Side-Chain Substitutions in a Nanobody Directed at Toxin HigB-2

The site considered here on toxin HigB-2, from Pirellulaceae, mixes oily and acidic side chains across a helix, a strand and nearby loops. A binder must cover the nonpolar groups without stripping water from charges that it cannot compensate. Every structure and binding outcome below is computed, not measured.

The target sequence is MDGDELLYFVYLDEFQDDWKSIYSDDSDELSLWALEMLIMSDPEGPPIVAGTGGLRKVRFAIAESDQGKSGGVRVCYAYFAEYHIILMMMAYPKNRKDNLSANDKAGIKKYLAITEKWLEQKSRRKPRG

The starting nanobody sequence is QVQLQESGGGLVQPGGSLRLSCAASGDISRVKANGWYRQAPGHQRELVAVKFIGGGELYTESVKGRFTISRDNARKMVYLQMNSLKPEDTAVYYCNAFERDPGSPLRPGYQYWGQGTQVTVSS

Structure prediction before any mutation:
């Protein structure tokens, strides 16, 4: 069980907008913290969505009892294990059907490939000691 | 550095109750949240309940009203009271302690885990 590794979360604007639309007010910070705890516990547990080059979906059903949208949320993320980064990409309520088209999957694949190249370049920029 | 050890698992009939205990040792001063997770064979690990240092509690939908997380800092104990148990609650339950790196602009986390305790709900 590899739950003691330090991981860094990066949030796309789409994810932040999605999260605020689902978890309004004060509950969005605690719920986001719990989502991070869930993903960190097993970042490779959800299988990669075929054709996306690394997109993973996790179901998040943790909320305070008085949440009006406590029916669950699906969260899409990518895990760049070599760089210890989790990229939070989008979220949507369980009652919404959100099937990715082949074009959507190809676009995600291209985006994740570009992101990984950017991360590789950034890791090479360490200054001489 | 934190070490965690669960106890209190076992075999129980549907509708029964169990109380899981998690004993912590080491320096818990940086722990900001405690969690209980569970994992059944062939399923992904599920975060069941979280207790934050500030008092907030969150629960997964399937256990709301049946499970209660609590913490006793003086005794370095975290508990999960499980009532009205169902066969679908059968799993290995793991205790967790979550540290946050103070002052970081990123949201890094550091976690400590127990070895797990088996809960089996069967007639």
């Amino acid at each position: 069980m590899d739950g003691d590794e330090l991981l860094y979360f990066v949030y796309l604007d789409e994810f932040q907008d999605d999260w605020k639309s689902i978890y309004s007010d004060d509950s969005d910070e605690l719920s986001l913290w719990a989502l991070e705890m869930l993903i960190m516990s097993d970042p490779e547990g959800p299988p990669i969505v075929a054709g996306t080059g690394g997109l993973r979906k996790v179901r998040f059903a943790i909320a305070e009892s008085d949440q009006g949208k406590s029916g669950g949320v699906r969260v899409c993320y990518a895990y760049f294990a070599e760089y210890h980064i989790i990229l939070m990409m989008m979220a949507y309520p369980k009652n919404r059907k959100d099937n990715l088209s082949a074009n959507d999957k190809a676009g995600i694949k291209k985006y994740l490939a570009i992101t990984e190249k950017w991360l590789e370049q950034k890791s090479r920029r360490k200054p001489r000691g | 550095q934190v070490q965690l050890q669960e106890s209190g698992g076992g075999l129980v009939q549907p509708g029964g109750s169990l109380r899981l205990s998690c004993a912590a040792s080491g320096d818990i001063s940086r722990v900001k949240a405690n969690g209980w997770y569970r994992q059944a064979p062939g399923h992904q690990r599920e975060l069941v309940a979280v207790k934050f240092i500030g008092g907030g509690e969150l629960y997964t939908e399937s256990v709301k009203g049946r499970f209660t997380i609590s913490r006793d800092n003086a005794r370095k104990m975290v508990y999960l009271q499980m009532n009205s148990l169902k066969p679908e609650d059968t799993a290995v339950y793991y205790c967790n302690a979550f540290e946050r790196d103070p002052g970081s602009p990123l949201r890094p986390g550091y976690q400590y885990w127990g070895q797990g305790t088996q809960v089996t709900v069967s007639s």

Numbering is sequential along each chain, with no antibody scheme. All substitutions are in the nanobody, and each mutant is made from and compared with the incumbent, the best design so far.

The first mutant is p.Tyr59Trp + p.Phe98Trp + p.Tyr110His. In CDR2, Tyr59 forms a backbone hydrogen bond with target Ala63. In CDR3, Phe98 lies against target Trp33, Met37 and Met40, and Tyr110 against target Asp4. Predicted affinity is much lower, and no reliable binding geometry emerges. A larger ring at 98 may crowd the helix, but the three effects cannot be separated.

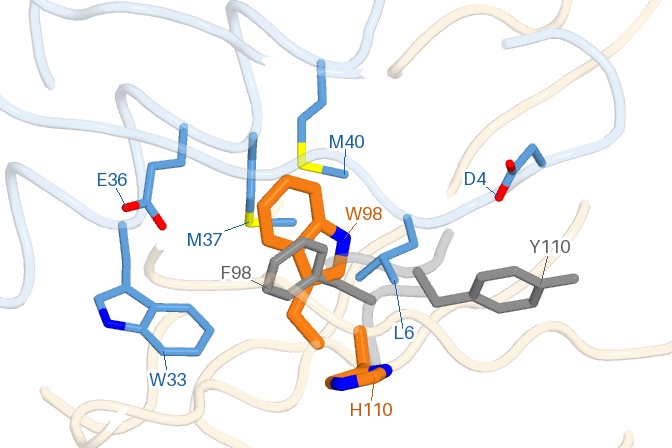
Substitutions p.Phe98Trp + p.Tyr110His near target Asp4, Trp33, Met37 and Met40, with old side chains gray, new ones orange and target residues blue. Each close-up shows one of several predicted models, with close polar atoms joined by dashes; the description keeps to bonds found in a majority of the models.

In p.Asn96Ser + p.Phe98Gly, the same phenylalanine is replaced along with a CDR3 asparagine that only grazes target Met37. The pair is predicted to destabilize the complex, and the model cannot place the nanobody with confidence. Glycine presumably leaves the helix's nonpolar face uncovered.

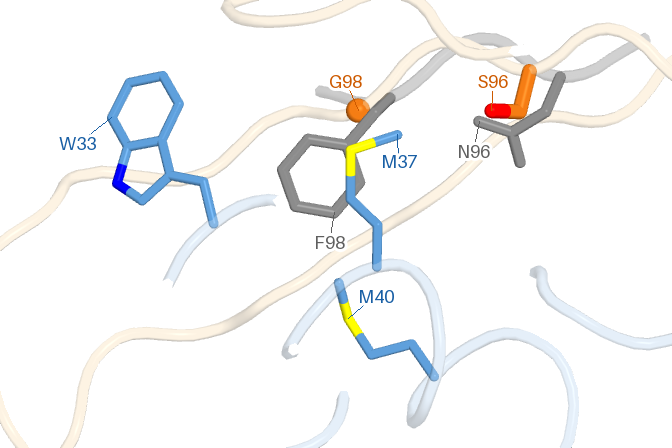
Substitutions p.Asn96Ser + p.Phe98Gly beside target Trp33, Met37 and Met40.

Next comes p.Leu58Tyr + p.Leu106Ile + p.Pro108Val. Leu58 of CDR2 meets target Leu30, Ile62, Ala63 and Glu64, while in CDR3 Leu106 touches target Tyr8 and Pro108 touches target Leu6 and Tyr8. The combination is computed to be strongly unfavorable. Without a dependable model of the complex, the cause remains open.

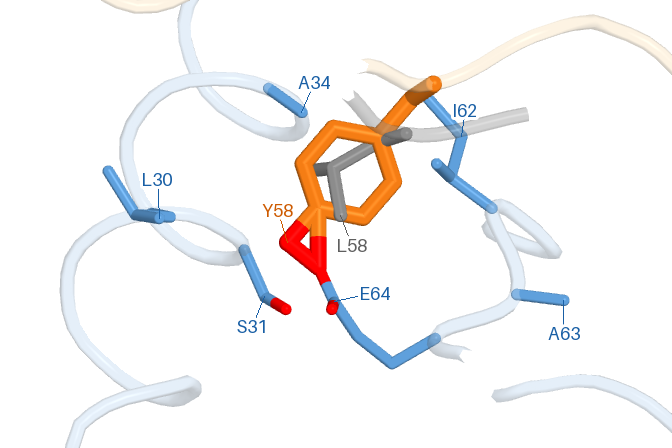
Substitution p.Leu58Tyr among target Leu30, Ile62, Ala63 and Glu64.

The mutant p.Lys32Glu + p.Tyr59Asn + p.Gly109Asp alters a CDR1 lysine resting on target Trp33, the tyrosine bonded to target Ala63, and a CDR3 glycine that skims target residues 5 to 7 and Met40. Predicted affinity is probably lower. Glu32 keeps its contact, but Asn59 loses the backbone bond. Asp109 reaches target Met40 while approaching target Glu36, where like charges may repel.

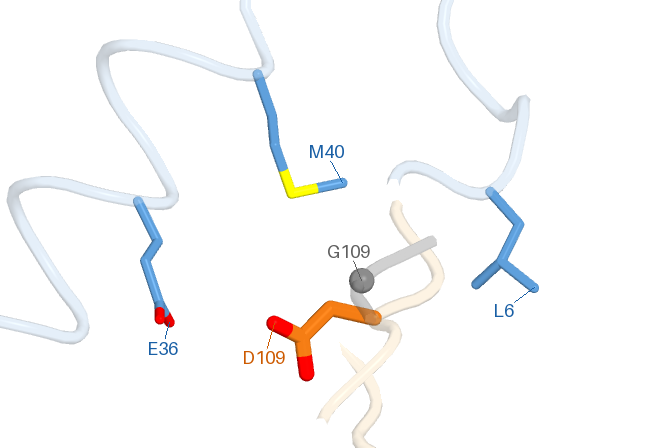
Substitution p.Gly109Asp near target Leu6, Glu36 and Met40.

With p.Phe52Ile + p.Tyr59Met, both changes fall in CDR2, where Phe52 covers target Leu30 and Trp33 and Tyr59 bonds to target Ala63. The result is computed to be unfavorable. Ile52 keeps both neighbors, though it may cover them less well than a flat ring. Met59 loses the backbone bond, suggesting that a side chain can influence how its own main chain sits.

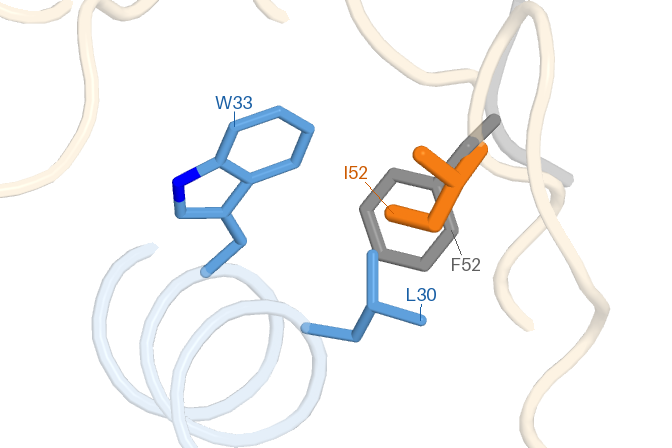
Substitution p.Phe52Ile against target Leu30 and Trp33.

The mutant p.Phe52Tyr + p.Gln111Met changes that ring again, together with a CDR3 glutamine that touches target Met40 and hydrogen-bonds to the backbone of target Met37. Predicted affinity is essentially unchanged. Tyr52 retains the packing and adds a hydrogen bond to the backbone of target Leu30, whereas Met111 gives up its bond and lies against both methionines. Gain and loss may cancel, or both may be small.

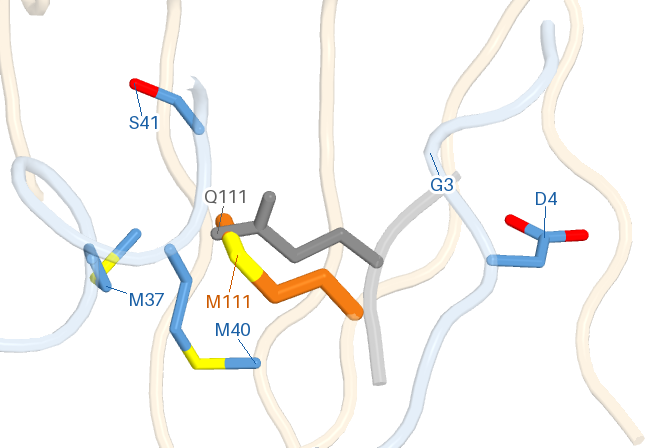
Substitution p.Gln111Met near target Met37, Met40 and Ser41.

In p.Arg107Val + p.Gly109Ala + p.Gln111Ala, Gly109 and Gln111 change alongside a CDR3 arginine that touches target Tyr11 and forms salt bridges with target Glu29 and Glu36. This set is predicted to stabilize the complex greatly and becomes the incumbent. Val107 gives up the salt bridges and only brushes target Tyr8. Ala109 and Ala111, however, form backbone hydrogen bonds with target Leu7 and Glu5, respectively. Both touch target Met40, and Ala109 also meets target Phe9. Small side chains probably let CDR3 lie along the target strand, although no single substitution can be credited.

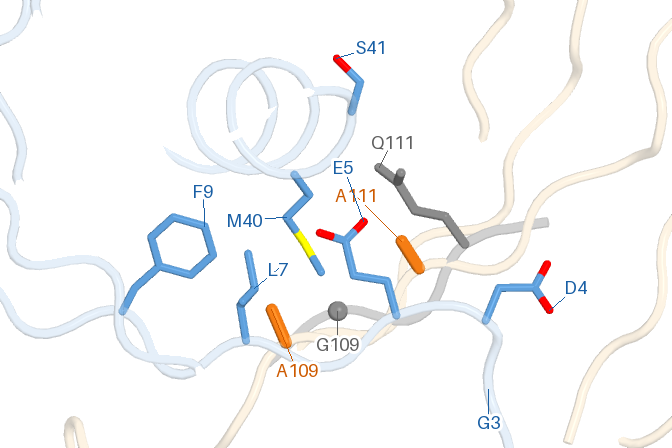
Substitutions p.Gly109Ala + p.Gln111Ala beside target Glu5, Leu7, Phe9 and Met40.

In this incumbent, Leu106 scarcely reaches target Tyr8, and Tyr110 rests on target Leu6. The mutant p.Leu106Tyr + p.Tyr110Phe is computed to be about neutral. Each new residue behaves like its predecessor, and framework Trp113 gains contact with target Glu5 and Met40. The hydroxyl at 110 appears dispensable.

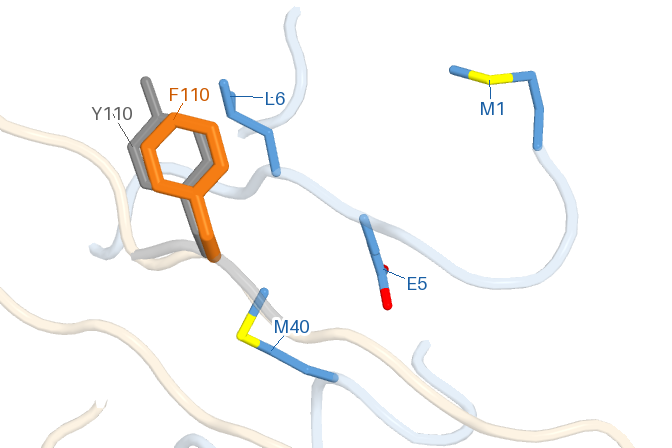
Substitution p.Tyr110Phe near target Glu5 and Leu6.

The mutant p.Arg100Tyr + p.Tyr110Phe repeats the change over target Leu6 and replaces a CDR3 arginine that lies on target Trp33 and forms a salt bridge with target Glu36. Predicted affinity falls sharply, and the binding geometry becomes uncertain. Since Phe110 was tolerated in the previous mutant, suspicion falls on position 100, where tyrosine cannot supply a positive charge.

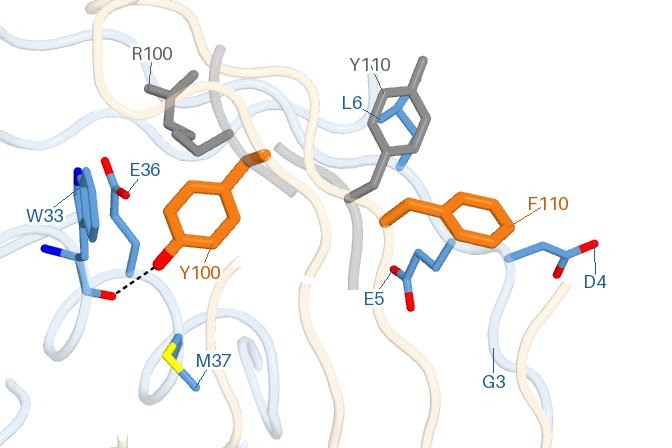
Substitutions p.Arg100Tyr + p.Tyr110Phe with target Leu6, Trp33 and Glu36.

In p.Glu99Ile + p.Pro108Glu, the CDR3 glutamate has no consistent target contact, while the proline touches target Leu6 and Tyr8. The pair is computed to be favorable and is carried forward. Ile99 likewise makes no steady contact, and Glu108 keeps target Tyr8. Val107 gains a backbone bond with target Phe9, and Leu106 settles on target Tyr8 and Val10, though framework Lys64 loses a salt bridge to target Glu64. Removing proline's ring may let the strand pairing extend, but an indirect effect of Ile99 is also possible.

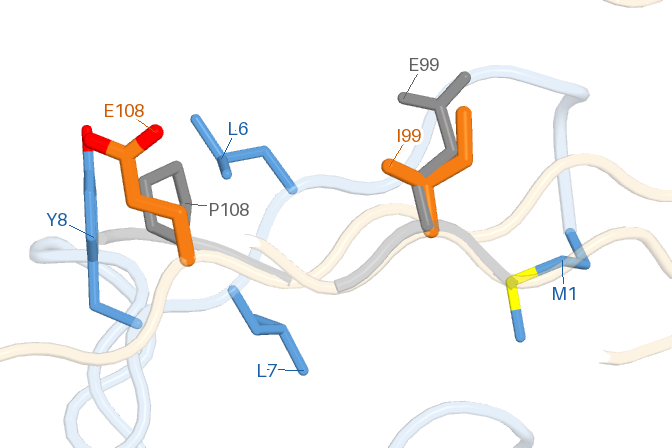
Substitutions p.Glu99Ile + p.Pro108Glu, with target Leu6, Leu7 and Tyr8.

The mutant p.Leu106Ile + p.Ala109Ser alters the leucine on target Tyr8 and Val10 and the alanine that bonds to target Leu7 and touches target Phe9 and Met40. Predicted affinity is lower. Ile106 loses target Val10, while Ser109 keeps its contacts and adds a hydrogen bond to target Glu36. That bond may not repay the lost packing or the cost of placing a hydroxyl among nonpolar groups.

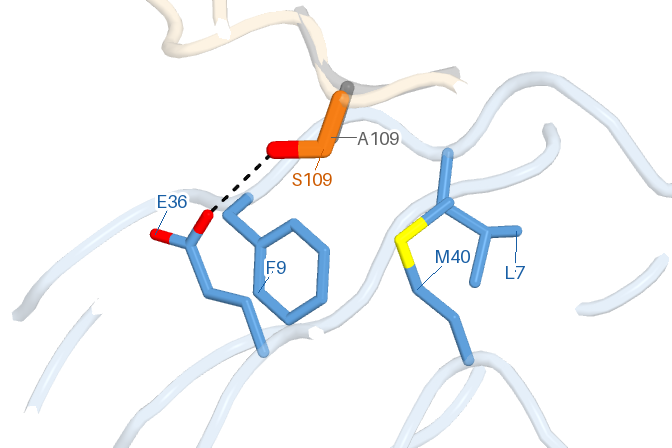
Substitution p.Ala109Ser among target Leu7, Phe9, Glu36 and Met40.

In p.Leu58Asp + p.Arg100Tyr, the leucine starts out against target Ile62 and Ala63, and the arginine against target Trp33 and Glu36. These substitutions are predicted to destabilize the complex severely, leaving no trustworthy binding geometry. The salt bridge is again forfeited, and a carboxylate probably suits the nonpolar neighbors of position 58 poorly.

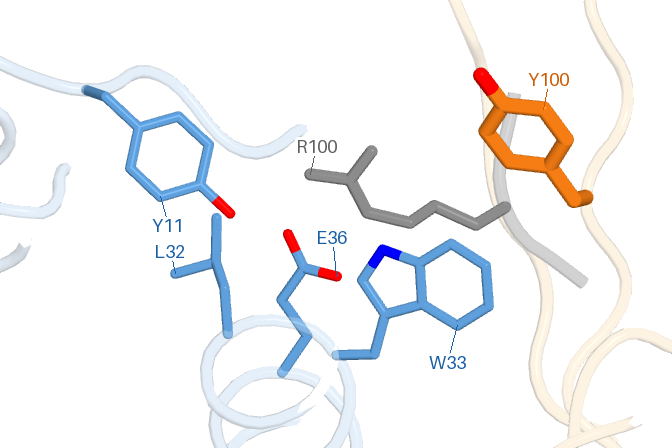
Substitution p.Arg100Tyr near target Trp33 and Glu36, with the mutant superimposed on the earlier design's pose.

The mutant p.Val50Trp + p.Pro105Trp replaces a CDR2 valine touching target Met37 and a CDR3 proline at the fringe of target Phe9 and Val10. It is computed to be highly unfavorable. Trp50 meets target Ala34 and Met37, and Trp105 reaches target Val10, Trp118 and Lys122. Yet Leu47, Leu106 and Ala111 of the nanobody lose contact with target Leu38, Val10 and Met40, respectively. The large rings seem to displace existing packing.

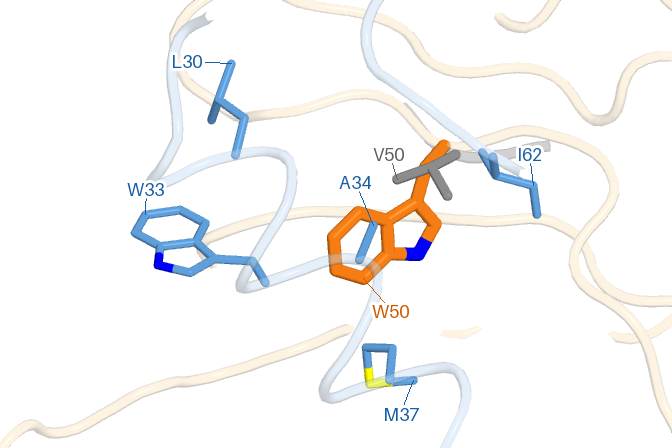
Substitution p.Val50Trp near target Trp33, Ala34 and Met37.

With p.Val50Ala + p.Ala109Met, the valine on target Met37 shrinks and the alanine beside target Phe9 and Met40 grows. Predicted affinity is far lower. Both keep their contacts, and Met109 adds target Glu36, but Phe98 loses target Trp33 and Glu36 while Ala111 loses target Met40. Methionine may wedge CDR3 away from the helix, and Ala50 may leave a cavity.

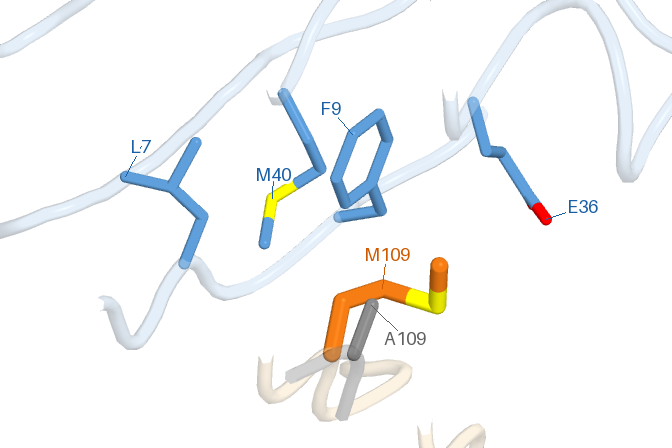
Substitution p.Ala109Met among target Leu7, Phe9, Glu36 and Met40.

In p.Tyr110Arg + p.Ala111Ser, the tyrosine lies on target Leu6, and the alanine touches target Met40 and shares a backbone bond with target Glu5. The mutant is predicted to stabilize the complex and becomes the incumbent. Arg110 keeps target Leu6 and forms a salt bridge with target Asp4, while Ser111 preserves the alanine's contacts. Trp113 gains a backbone bond with target Gly3. Complementary charge and longer backbone pairing plausibly both contribute.

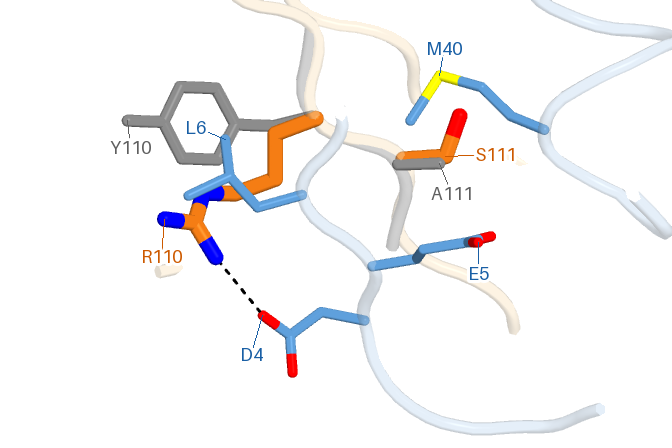
Substitutions p.Tyr110Arg + p.Ala111Ser with target Asp4, Glu5, Leu6 and Met40.

The mutant p.Phe98Asp + p.Leu106Phe changes the ring spanning target Trp33, Glu36, Met37 and Met40 and the leucine on target Tyr8 and Val10. A large drop in affinity is predicted. Phe106 keeps both partners. Asp98 hydrogen-bonds to target Trp33 but retains packing only with target Met37, and Trp113 loses its backbone bond. A short, charged group is probably a poor cover for this largely oily patch.

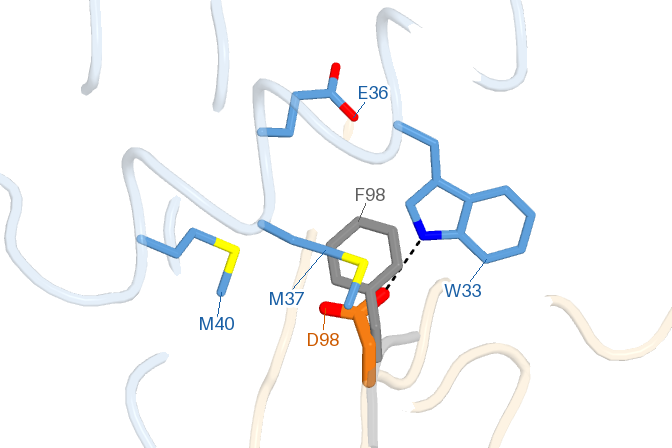
Substitution p.Phe98Asp beside target Trp33, Glu36, Met37 and Met40.

In p.Leu58Phe + p.Arg100Ser + p.Ser111Phe, the original residues contact target Ile62 and Ala63, target Trp33 and Glu36, and target Glu5 and Met40, respectively. The set is computed to be very unfavorable. Phe58 trades target Ala63 for Leu30, and Ser100 keeps only a hydrogen bond to target Glu36. Phe111 adds target Met37, but framework Gln44 and Arg45 lose hydrogen bonds to the target backbone. The missing salt bridge and the added bulk may both be responsible.

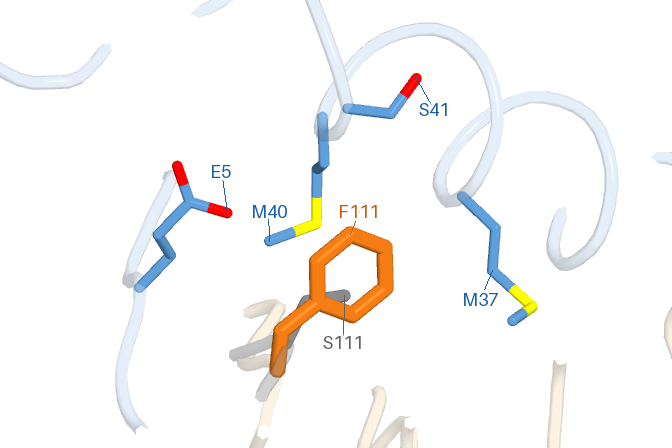
Substitution p.Ser111Phe near target Glu5, Met37, Met40 and Ser41.

The best design overall is p.Glu99Ile + p.Arg107Val + p.Pro108Glu + p.Gly109Ala + p.Tyr110Arg + p.Gln111Ser. Its interface is modeled with confidence, and its predicted affinity is far higher than that of the starting nanobody.

Its sequence is QVQLQESGGGLVQPGGSLRLSCAASGDISRVKANGWYRQAPGHQRELVAVKFIGGGELYTESVKGRFTISRDNARKMVYLQMNSLKPEDTAVYYCNAFIRDPGSPLVEARSYWGQGTQVTVSS

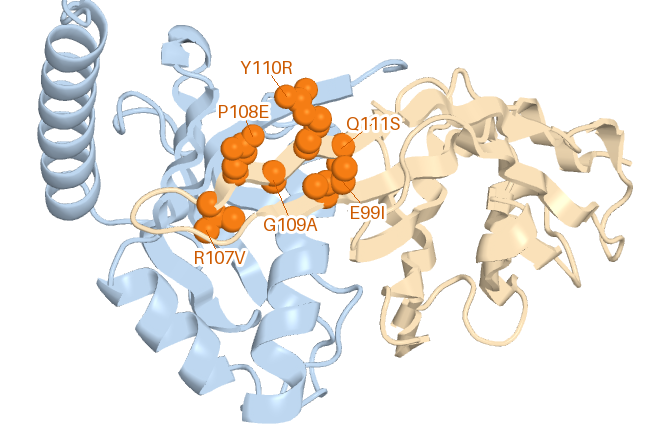
The whole final complex, with the target pale blue, the nanobody pale orange and side chains that differ from the start as orange spheres.

For this target, the predictions favor a binder whose residues 107, 109, 111 and 113 pair through their backbones with target Phe9, Leu7, Glu5 and Gly3. Along that stretch they favor alanine at 109, a small residue at 111, leucine at 106, and arginine at 110 opposite target Asp4. Over the helix they favor phenylalanine at 98, an aromatic ring at 52, valine at 50, and arginine at 100 opposite target Glu36, with leucine at 58 covering target Ile62. They argue against bulk at 50 or 109, probably also against a ring at 111 or proline at 108, and against acidic groups at 58, 98 or 109. Because the substitutions come in groups, each preference is an inference, but added contacts repeatedly bring no predicted benefit when established packing is lost.